Researcher: The target is the UPF0250 protein ENI98_02505 from a Gammaproteobacteria bacterium: MSTENTLFEFPCEFPLKVMGRHAGEFENHVRQIVARHVDEAEILESKSRPSNNGNFLSVTVIIQAQSKQQLDRIYLDLNASNAVLMTL

The starting design is a 92-residue minibinder: SLLKEFKKILVPIFPNGDEKLVDKFLKILEKDPAAKKIFKKLKKNVKFPKSLKDKDELKEFVDMVIELLKEDFESDDDFDDVVKKIVRAANQ

Structure prediction before any mutation:
């Protein structure tokens, strides 16, 4: 299932999964991008997990998503970042 | 055509141009319908890094990409089988 199919019923809890190099402030970088499009109260959880040798970092930000258009704007900004290597 | 695009992305990032490792990975993608499904998700969602230190760092990157894709699948024995093939190819 992909976000391109409109199977989601909004509002819903949506896990934004993002991966990049484990360098500097990557987790904060991801959270700042998400915060451009999501009110503080609707950022429900943020967590990260390093790769086995610590060179890469996976960040999951769970939000209360309000619409497909909101999600599309978030993914556009995440994908435009040179620090971001993968989004789900 | 998916394999040609994937190889274009992979060859510049492999240390010392290790085309044999890339070829092994691409052969798995070519032969396996579940691997093609994974490749489509990879192409849509993954940017390969412009440089990698060595084969170990590439494996680490690929392992993490695969872990994230697996978490995104509900349940799929074909997915696990493809992952095992990729790991075996990366270790040879």
């Amino acid at each position: 299932m992909s976000t391109e199919n409109t199977l989601f019923e909004f509002p819903c809890e949506f896990p934004l999964k993002v991966m990049g190099r484990h360098a500097g402030e990557f987790e904060n970088h991801v959270r700042q991008i998400v915060a451009r499009h999501v009110d503080e109260a609707e950022i429900l959880e943020s967590k990260s997990r390093p790769s086995n040798n610590g060179n890469f970092l996976s960040v999951t930000v769970i939000i209360q998503a309000q619409s497909k258009q909101q999600l599309d704007r978030i993914y556009l900004d995440l994908n435009a970042s040179n620090a971001v290597l993968m989004t789900l | 055509s998916l394999l040609k695009e994937f190889k274009k992305i992979l060859v510049p990032i492999f240390p010392n141009g290790d085309e044999k490792l890339v070829d092994k990975f691409l052969k798995i993608l070519e032969k396996d319908p579940a691997a093609k499904k994974i490749f489509k998700k990879l192409k849509k969602n993954v940017k390969f890094p412009k440089s990698l230190k060595d084969k170990d760092e590439l494996k680490e990157f690929v392992d993490m990409v695969i872990e994230l894709l697996k978490e995104d699948f509900e349940s799929d024995d074909d997915f696990d089988d493809v992952v095992k093939k990729i790991v075996r190819a990366a270790n040879q």

Where does it sit?

Modeller: On the target's strands and the loop from Ser51 to Asn55. The binder's helix 4 covers target Met19, Phe56, Leu85 and Met86, and its glutamates pair with target Lys17, Arg21 and Arg49. Helix 3 and the following loop meet the target's final strand. All structures and binding effects here come from computation, not measurement.

Researcher: Binder Met64, in helix 4, packs against target Met19, Ser51, Phe56 and Ser58. Would binding be better or worse after M64L?

Modeller: Better, by prediction, so this mutant becomes the incumbent. Leu64 keeps those contacts except Phe56. Binder Lys37, Lys40 and Lys41 pick up target Leu7, Phe8 and Phe14, while several backbone hydrogen bonds go. Leucine's lower flexibility and liking for helices may help.

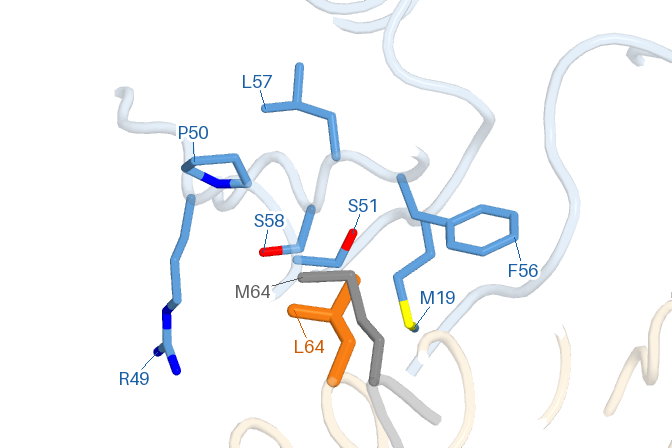
M64L beside target Met19, Ser51, Phe56 and Ser58, with the old side chain gray, the new one orange and target residues blue. Only one of the repeated predictions is pictured each time, with dashes for its possible hydrogen bonds; the text follows the consensus of the predictions, so the two can differ.

Researcher: That leucine rests on target Met19, Ser51 and Ser58. What consequence does L64F have?

Modeller: Predicted binding becomes weaker, so leucine stays. The ring also reaches target Pro50, Phe56 and Leu57, but helix 3 loses its new contacts. Extra bulk may seat the binder less well despite touching more.

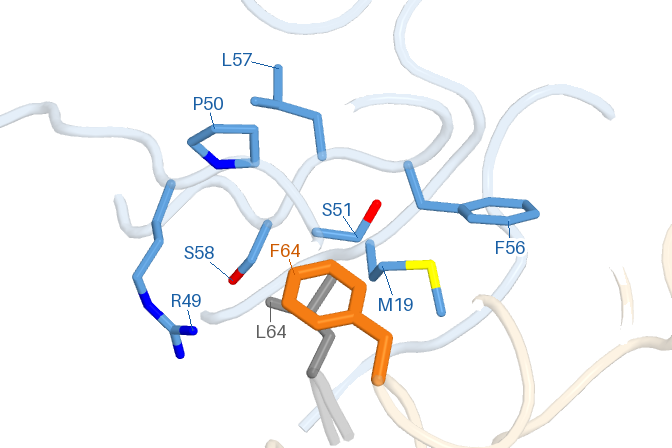
L64F beside target Met19, Pro50, Ser51, Phe56, Leu57 and Ser58.

Researcher: Binder Glu60, in helix 4, hydrogen-bonds to target Ser51, Asn55 and the backbone from Asn53 to Asn55, and lies against Phe56. Briefly: E60L and binding?

Modeller: It greatly impairs predicted binding, and no reliable placement emerges. Leucine cannot accept hydrogen bonds, which probably leaves the target loop without its partner.

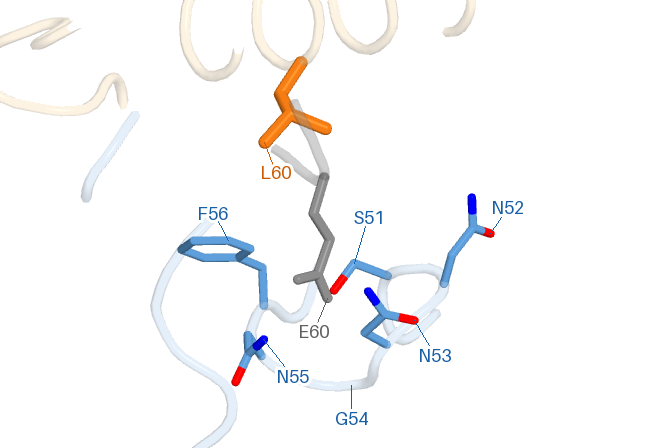
E60L, laid onto the earlier pose, beside target Ser51 through Phe56.

Researcher: Binder Leu69, also in helix 4, touches target Leu88 in the incumbent. What's L69Y likely to do?

Modeller: Likely diminish binding sharply, with the computed pose left uncertain. A large ring with a polar tip may not fit where leucine does.

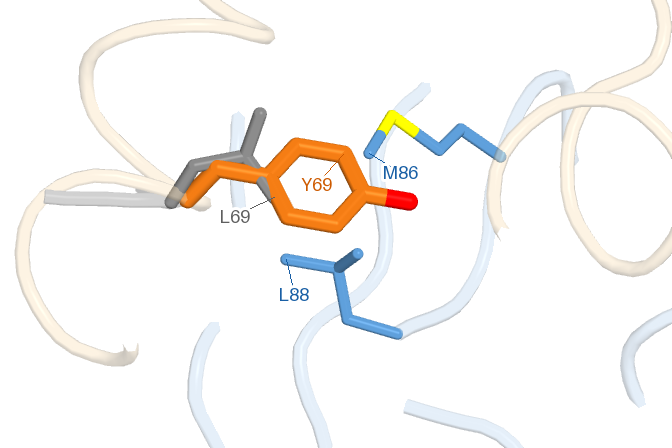
L69Y beside target Met86 and Leu88.

Researcher: Back to binder Glu60 and its hydrogen bonds with the target loop. Does E60F enhance binding?

Modeller: No, it strongly reduces predicted binding, and the complex cannot be placed with confidence. Target Phe56 is nearby, but an aromatic neighbour apparently cannot replace the carboxylate.

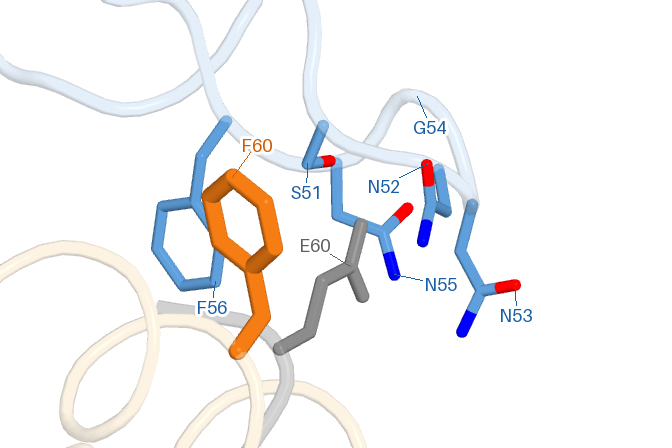
E60F beside target Ser51 through Phe56.

Researcher: And would binding be better or worse after L69T, at the contact with target Leu88?

Modeller: Much worse, the prediction says, again without a dependable pose. Threonine is shorter, more polar and less suited to helices. With tyrosine also disfavored, this position seems to need leucine's size and hydrophobicity.

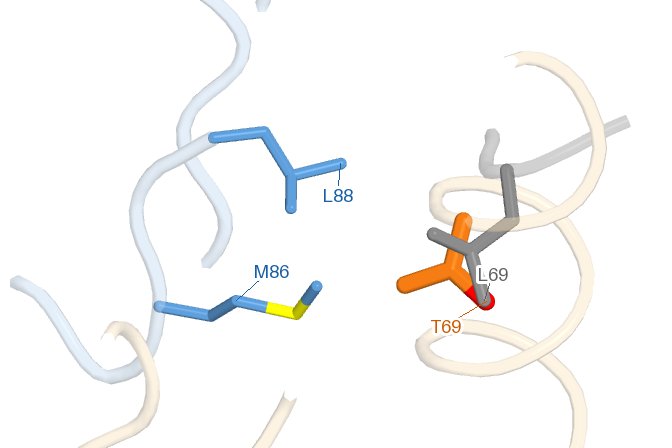
L69T beside target Met86 and Leu88.

Researcher: Binder Lys40, in helix 3, leans on target Phe8. What consequence does K40E have?

Modeller: Essentially none on predicted binding, so the incumbent stands. Glu40 has no lasting partner, and binder Lys37 and Lys41 lose contacts, while binder Asn45 gains hydrogen bonds to target Thr87. The Phe8 contact looks dispensable.

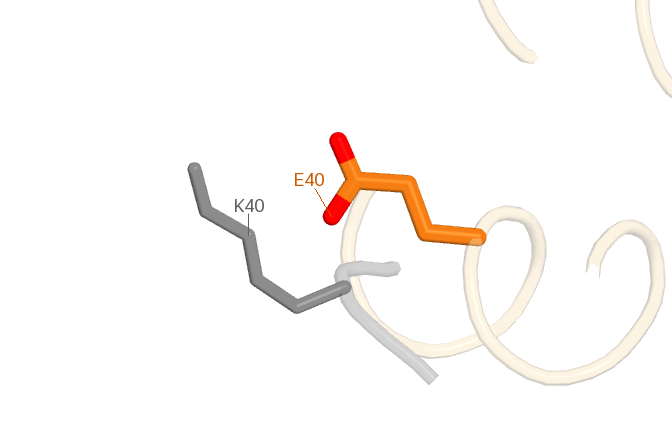
K40E, with the old binder laid onto the new pose and no target residue close enough to draw.

Researcher: Binder Leu52, in the loop before helix 4, packs against target Phe56. Briefly: L52V and binding?

Modeller: It badly impairs modelled binding. Val52 only grazes target Arg21, the binder shifts, and helix 3 loses contacts. Valine is probably too short to reach Phe56.

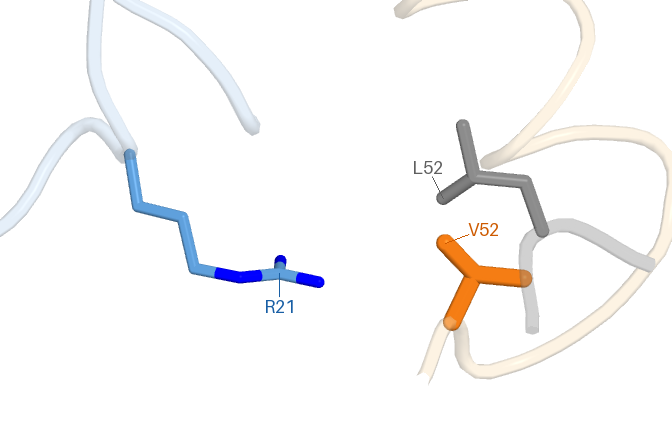
L52V near target Arg21, with the old binder laid onto the new pose.

Researcher: Binder Leu42 in helix 3 brushes target Leu88, binder Ser51 in the loop brushes target Leu85, and Glu60 holds the target loop. What are L42M, S51K and E60D together likely to do?

Modeller: Likely nothing; the prediction is about level, and the incumbent stays. Met42 and Lys51 remain marginal. Asp60 still bonds to target Ser51 and Asn55, and to the backbone of Asn52, Asn53 and Asn55, so a shorter carboxylate seems able to serve.

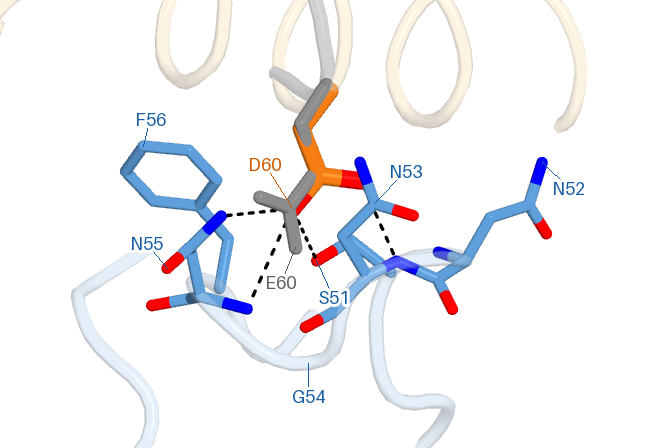
E60D beside target Ser51 through Phe56.

Researcher: Binder Lys50, in the loop, has no regular partner, and Glu60 holds the target loop. Binder Leu68, in helix 4, packs against target Lys17, Met19, Ser58 and Leu88, its backbone bonding to Lys17. Does combining K50I, E60D and L68S enhance binding?

Modeller: Yes, it enhances predicted binding, and all three changes enter the incumbent. Ile50 adds hydrophobic contact with target Leu85, and Asp60 keeps hold of the loop. Ser68 retains the backbone bond and trades packing for a hydrogen bond to target Ser58. Binder Leu64 gains target Phe56 and Leu57, while helix 3 leaves target Leu7, Phe8 and Phe14. No single change can be credited.

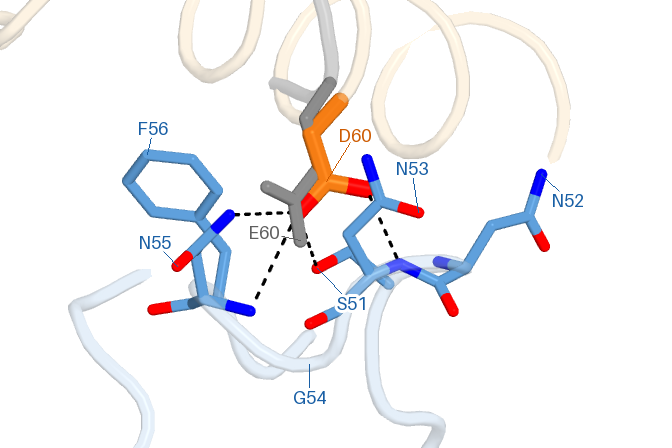
E60D in this mutant, beside target Ser51 through Phe56.

Researcher: Binder Lys41, in helix 3, now lies against target Leu88. Would binding be better or worse after K41I?

Modeller: Far worse, as modelled. Ile41 finds no consistent contact, the pose moves, and binder Ile50 leaves target Leu85. Lysine's long, flexible chain may reach where branched isoleucine cannot.

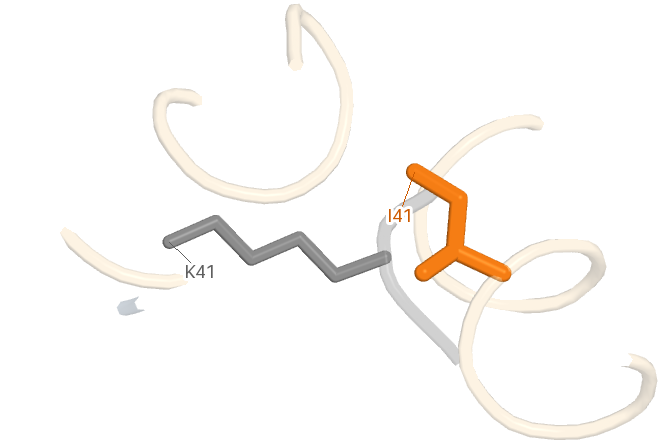
K41I, with the old binder laid onto the new pose and no target residue close enough to draw.

Researcher: In helix 4, Phe61 covers target Met19, Phe56, Leu85 and Met86, Leu69 touches target Leu88, and Glu71 forms salt bridges with target Lys17 and Arg49. What consequence do F61L, L69F and E71R have?

Modeller: Predicted binding becomes much weaker. Leu61 keeps only Phe56, Phe69 still meets Leu88, and Arg71 puts positive charge beside Arg49. Binder Ser68 also loses its hydrogen bonds. Lost packing and repulsion are both plausible causes, but they cannot be separated.

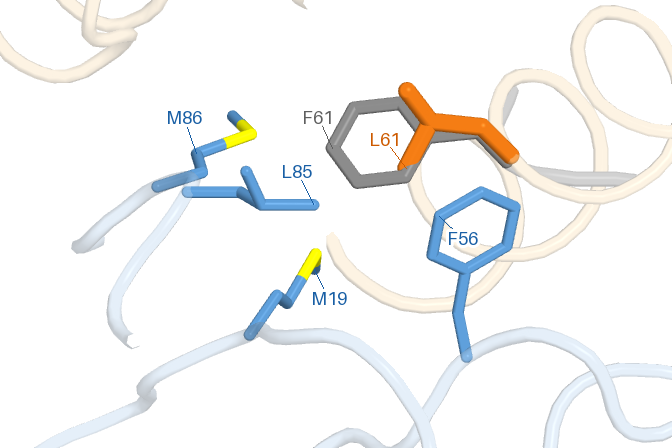
F61L beside target Met19, Phe56, Leu85 and Met86.

Researcher: Binder Asn45, in helix 3, touches target Met86 and bonds to the backbone of target Thr87. Briefly: N45G and binding?

Modeller: It severely impairs computed binding. Gly45 bonds through its backbone to target Asn79 and Thr87, but the Met86 contact goes, as does binder Ser51's bond to target Arg21. Glycine may also loosen the helix.

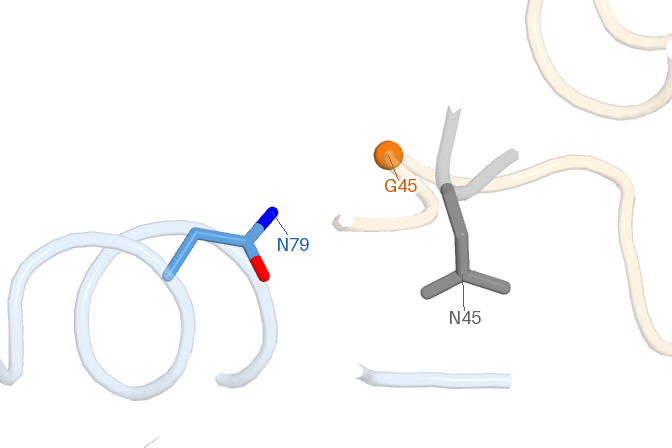
N45G near target Asn79, with the old binder laid onto the new pose.

Researcher: Binder Leu69 still rests on target Leu88. What's L69Y likely to do in the present incumbent?

Modeller: Likely diminish binding greatly here too. Tyr69 does touch Leu88, but binder Lys41 loses that residue and binder Ile50 loses target Leu85. The ring may crowd out neighbouring contacts.

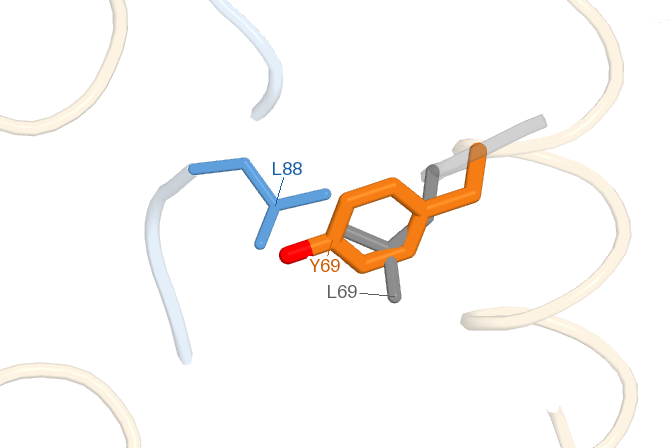
L69Y beside target Leu88.

Researcher: Binder Ser51 bonds through its backbone to target Arg21, Glu67 in helix 4 skims target Arg49, and nearby Asp72 forms a salt bridge with target Lys17. Does the mutant with S51K, E67D and D72N enhance binding?

Modeller: No, it reduces predicted binding. Lys51 keeps the backbone bond and Asp67 gains a salt bridge with Arg49, but Asn72 loses Lys17, and binder Ser68 loses its hydrogen bonds. Those losses may outweigh the new pairing.

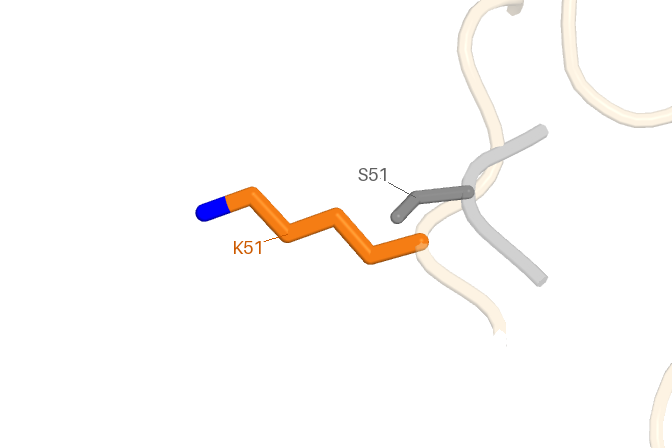
S51K, with no target residue close enough to draw.

Researcher: Would binding be better or worse after D72N alone, at that salt bridge with target Lys17?

Modeller: Much worse, by prediction. Asn72 hardly reaches Lys17, and new contacts from helix 3 do not compensate. The amide is similar in size but neutral, so charge probably matters. The milder drop in the triple mutant suggests its other changes partly offset this one.

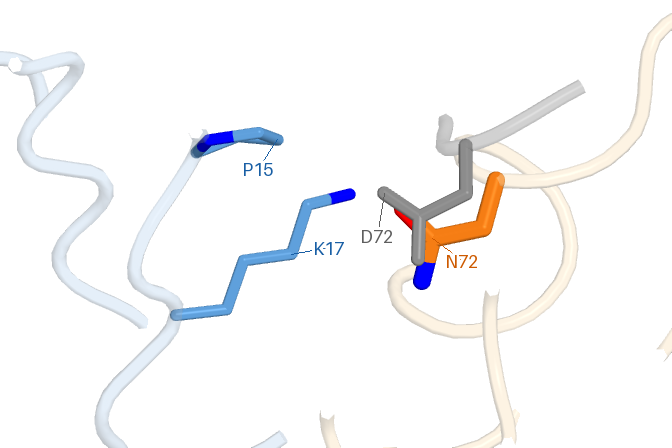
D72N beside target Pro15 and Lys17.

Researcher: Binder Val11, in helix 1, has no persistent contact with the target. What consequence does V11K have?

Modeller: Binding is predicted to become far weaker. Lys11 has no partner either, so the contacts do not explain it. Perhaps the charge disturbs the binder's own hydrophobic packing.

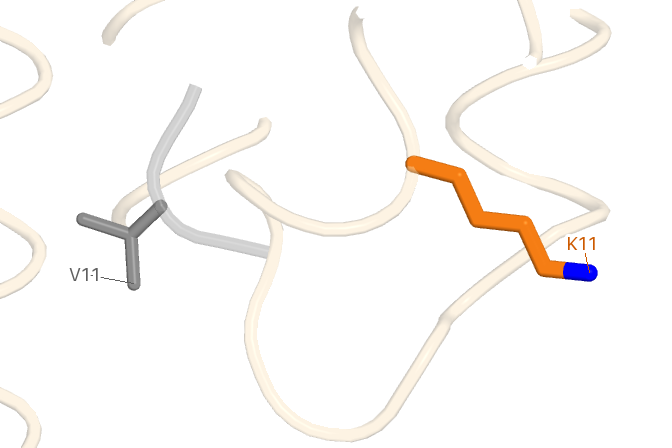
V11K, with the old binder laid onto the new pose and no target residue close enough to draw.

Researcher: Binder Ile50 packs against target Leu85, Asp60 holds the target loop, and Glu71 pairs with target Lys17 and Arg49. Briefly: I50F, D60N and E71V together, and binding?

Modeller: They heavily impair predicted binding, and the binder repositions. Phe50 loses Leu85, Asn60 bonds to target Ser51 and Asn53 but loses the bonds to the loop's backbone, and Val71 forms neither salt bridge. Any of these could contribute.

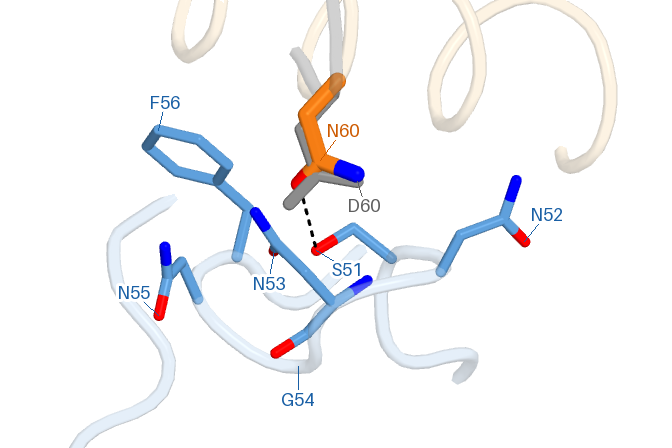
D60N beside target Ser51 through Phe56.

Researcher: Binder Lys41 touches target Leu88, Glu71 pairs with target Lys17 and Arg49, and Asp72 also pairs with Lys17. What are K41E, E71P and D72E likely to do?

Modeller: Likely diminish binding steeply. Glu41 only brushes target Met1, and neither Pro71 nor Glu72 keeps a salt bridge. Binder Phe14 and Ile50 lose target Met86 and Leu85. Proline may distort helix 4, though its share is not isolated.

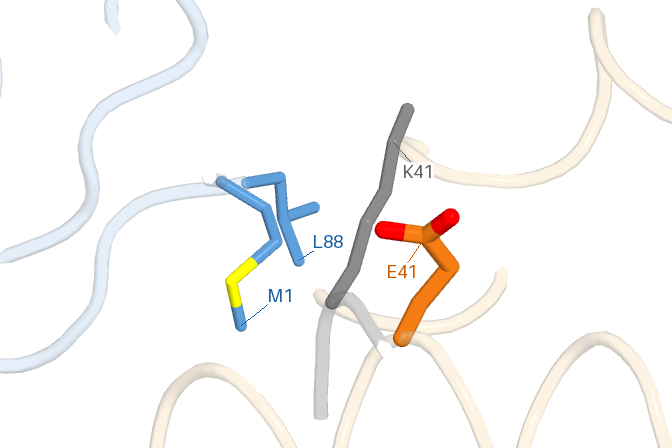
K41E near target Met1 and Leu88.

Researcher: Which design is best overall?

Modeller: The one carrying K50I, E60D, M64L and L68S. It has a confidently modelled interface and is predicted to bind far better than the start. Its sequence is: SLLKEFKKILVPIFPNGDEKLVDKFLKILEKDPAAKKIFKKLKKNVKFPISLKDKDELKDFVDLVIESLKEDFESDDDFDDVVKKIVRAANQ

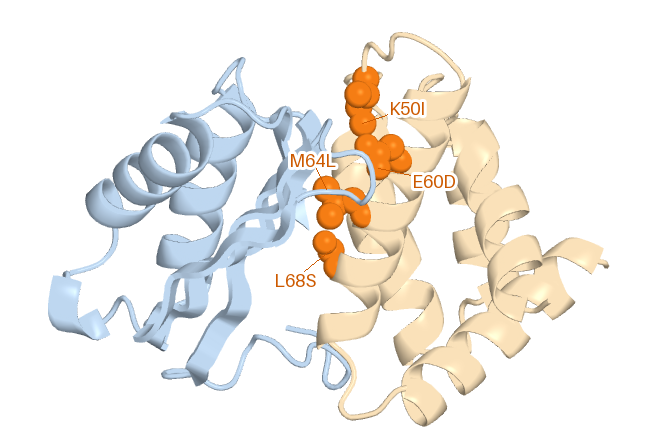
The whole final complex, with the target pale blue, the binder pale orange and side chains that differ from the start as orange spheres.

Researcher: What does this target want from a binder?

Modeller: The predictions favor hydrophobic side chains of the right size over its strands. Binder Phe61 and Val65 cover target Met19 and Met86, Leu52 meets target Phe56, and Leu69 meets target Leu88. Leucine is preferred at binder position 64 over methionine or phenylalanine. Ile50 against target Leu85 and Ser68 bonded to target Ser58 are supported only as part of a combination.

Around that patch, they favor a carboxylate at binder position 60 for the target's Ser51 to Asn55 loop, and acids at 57, 71 and 72 facing target Arg21, Arg49 and Lys17. Binder Lys41 and Asn45 are worth keeping along the target's final strand, whereas position 40 seems tolerant.

They disfavor hydrophobic residues at 60, tyrosine or threonine at 69, valine at 52, isoleucine at 41, glycine at 45 and neutralizing Asp72. Even away from the interface, they favor keeping binder Val11 over lysine.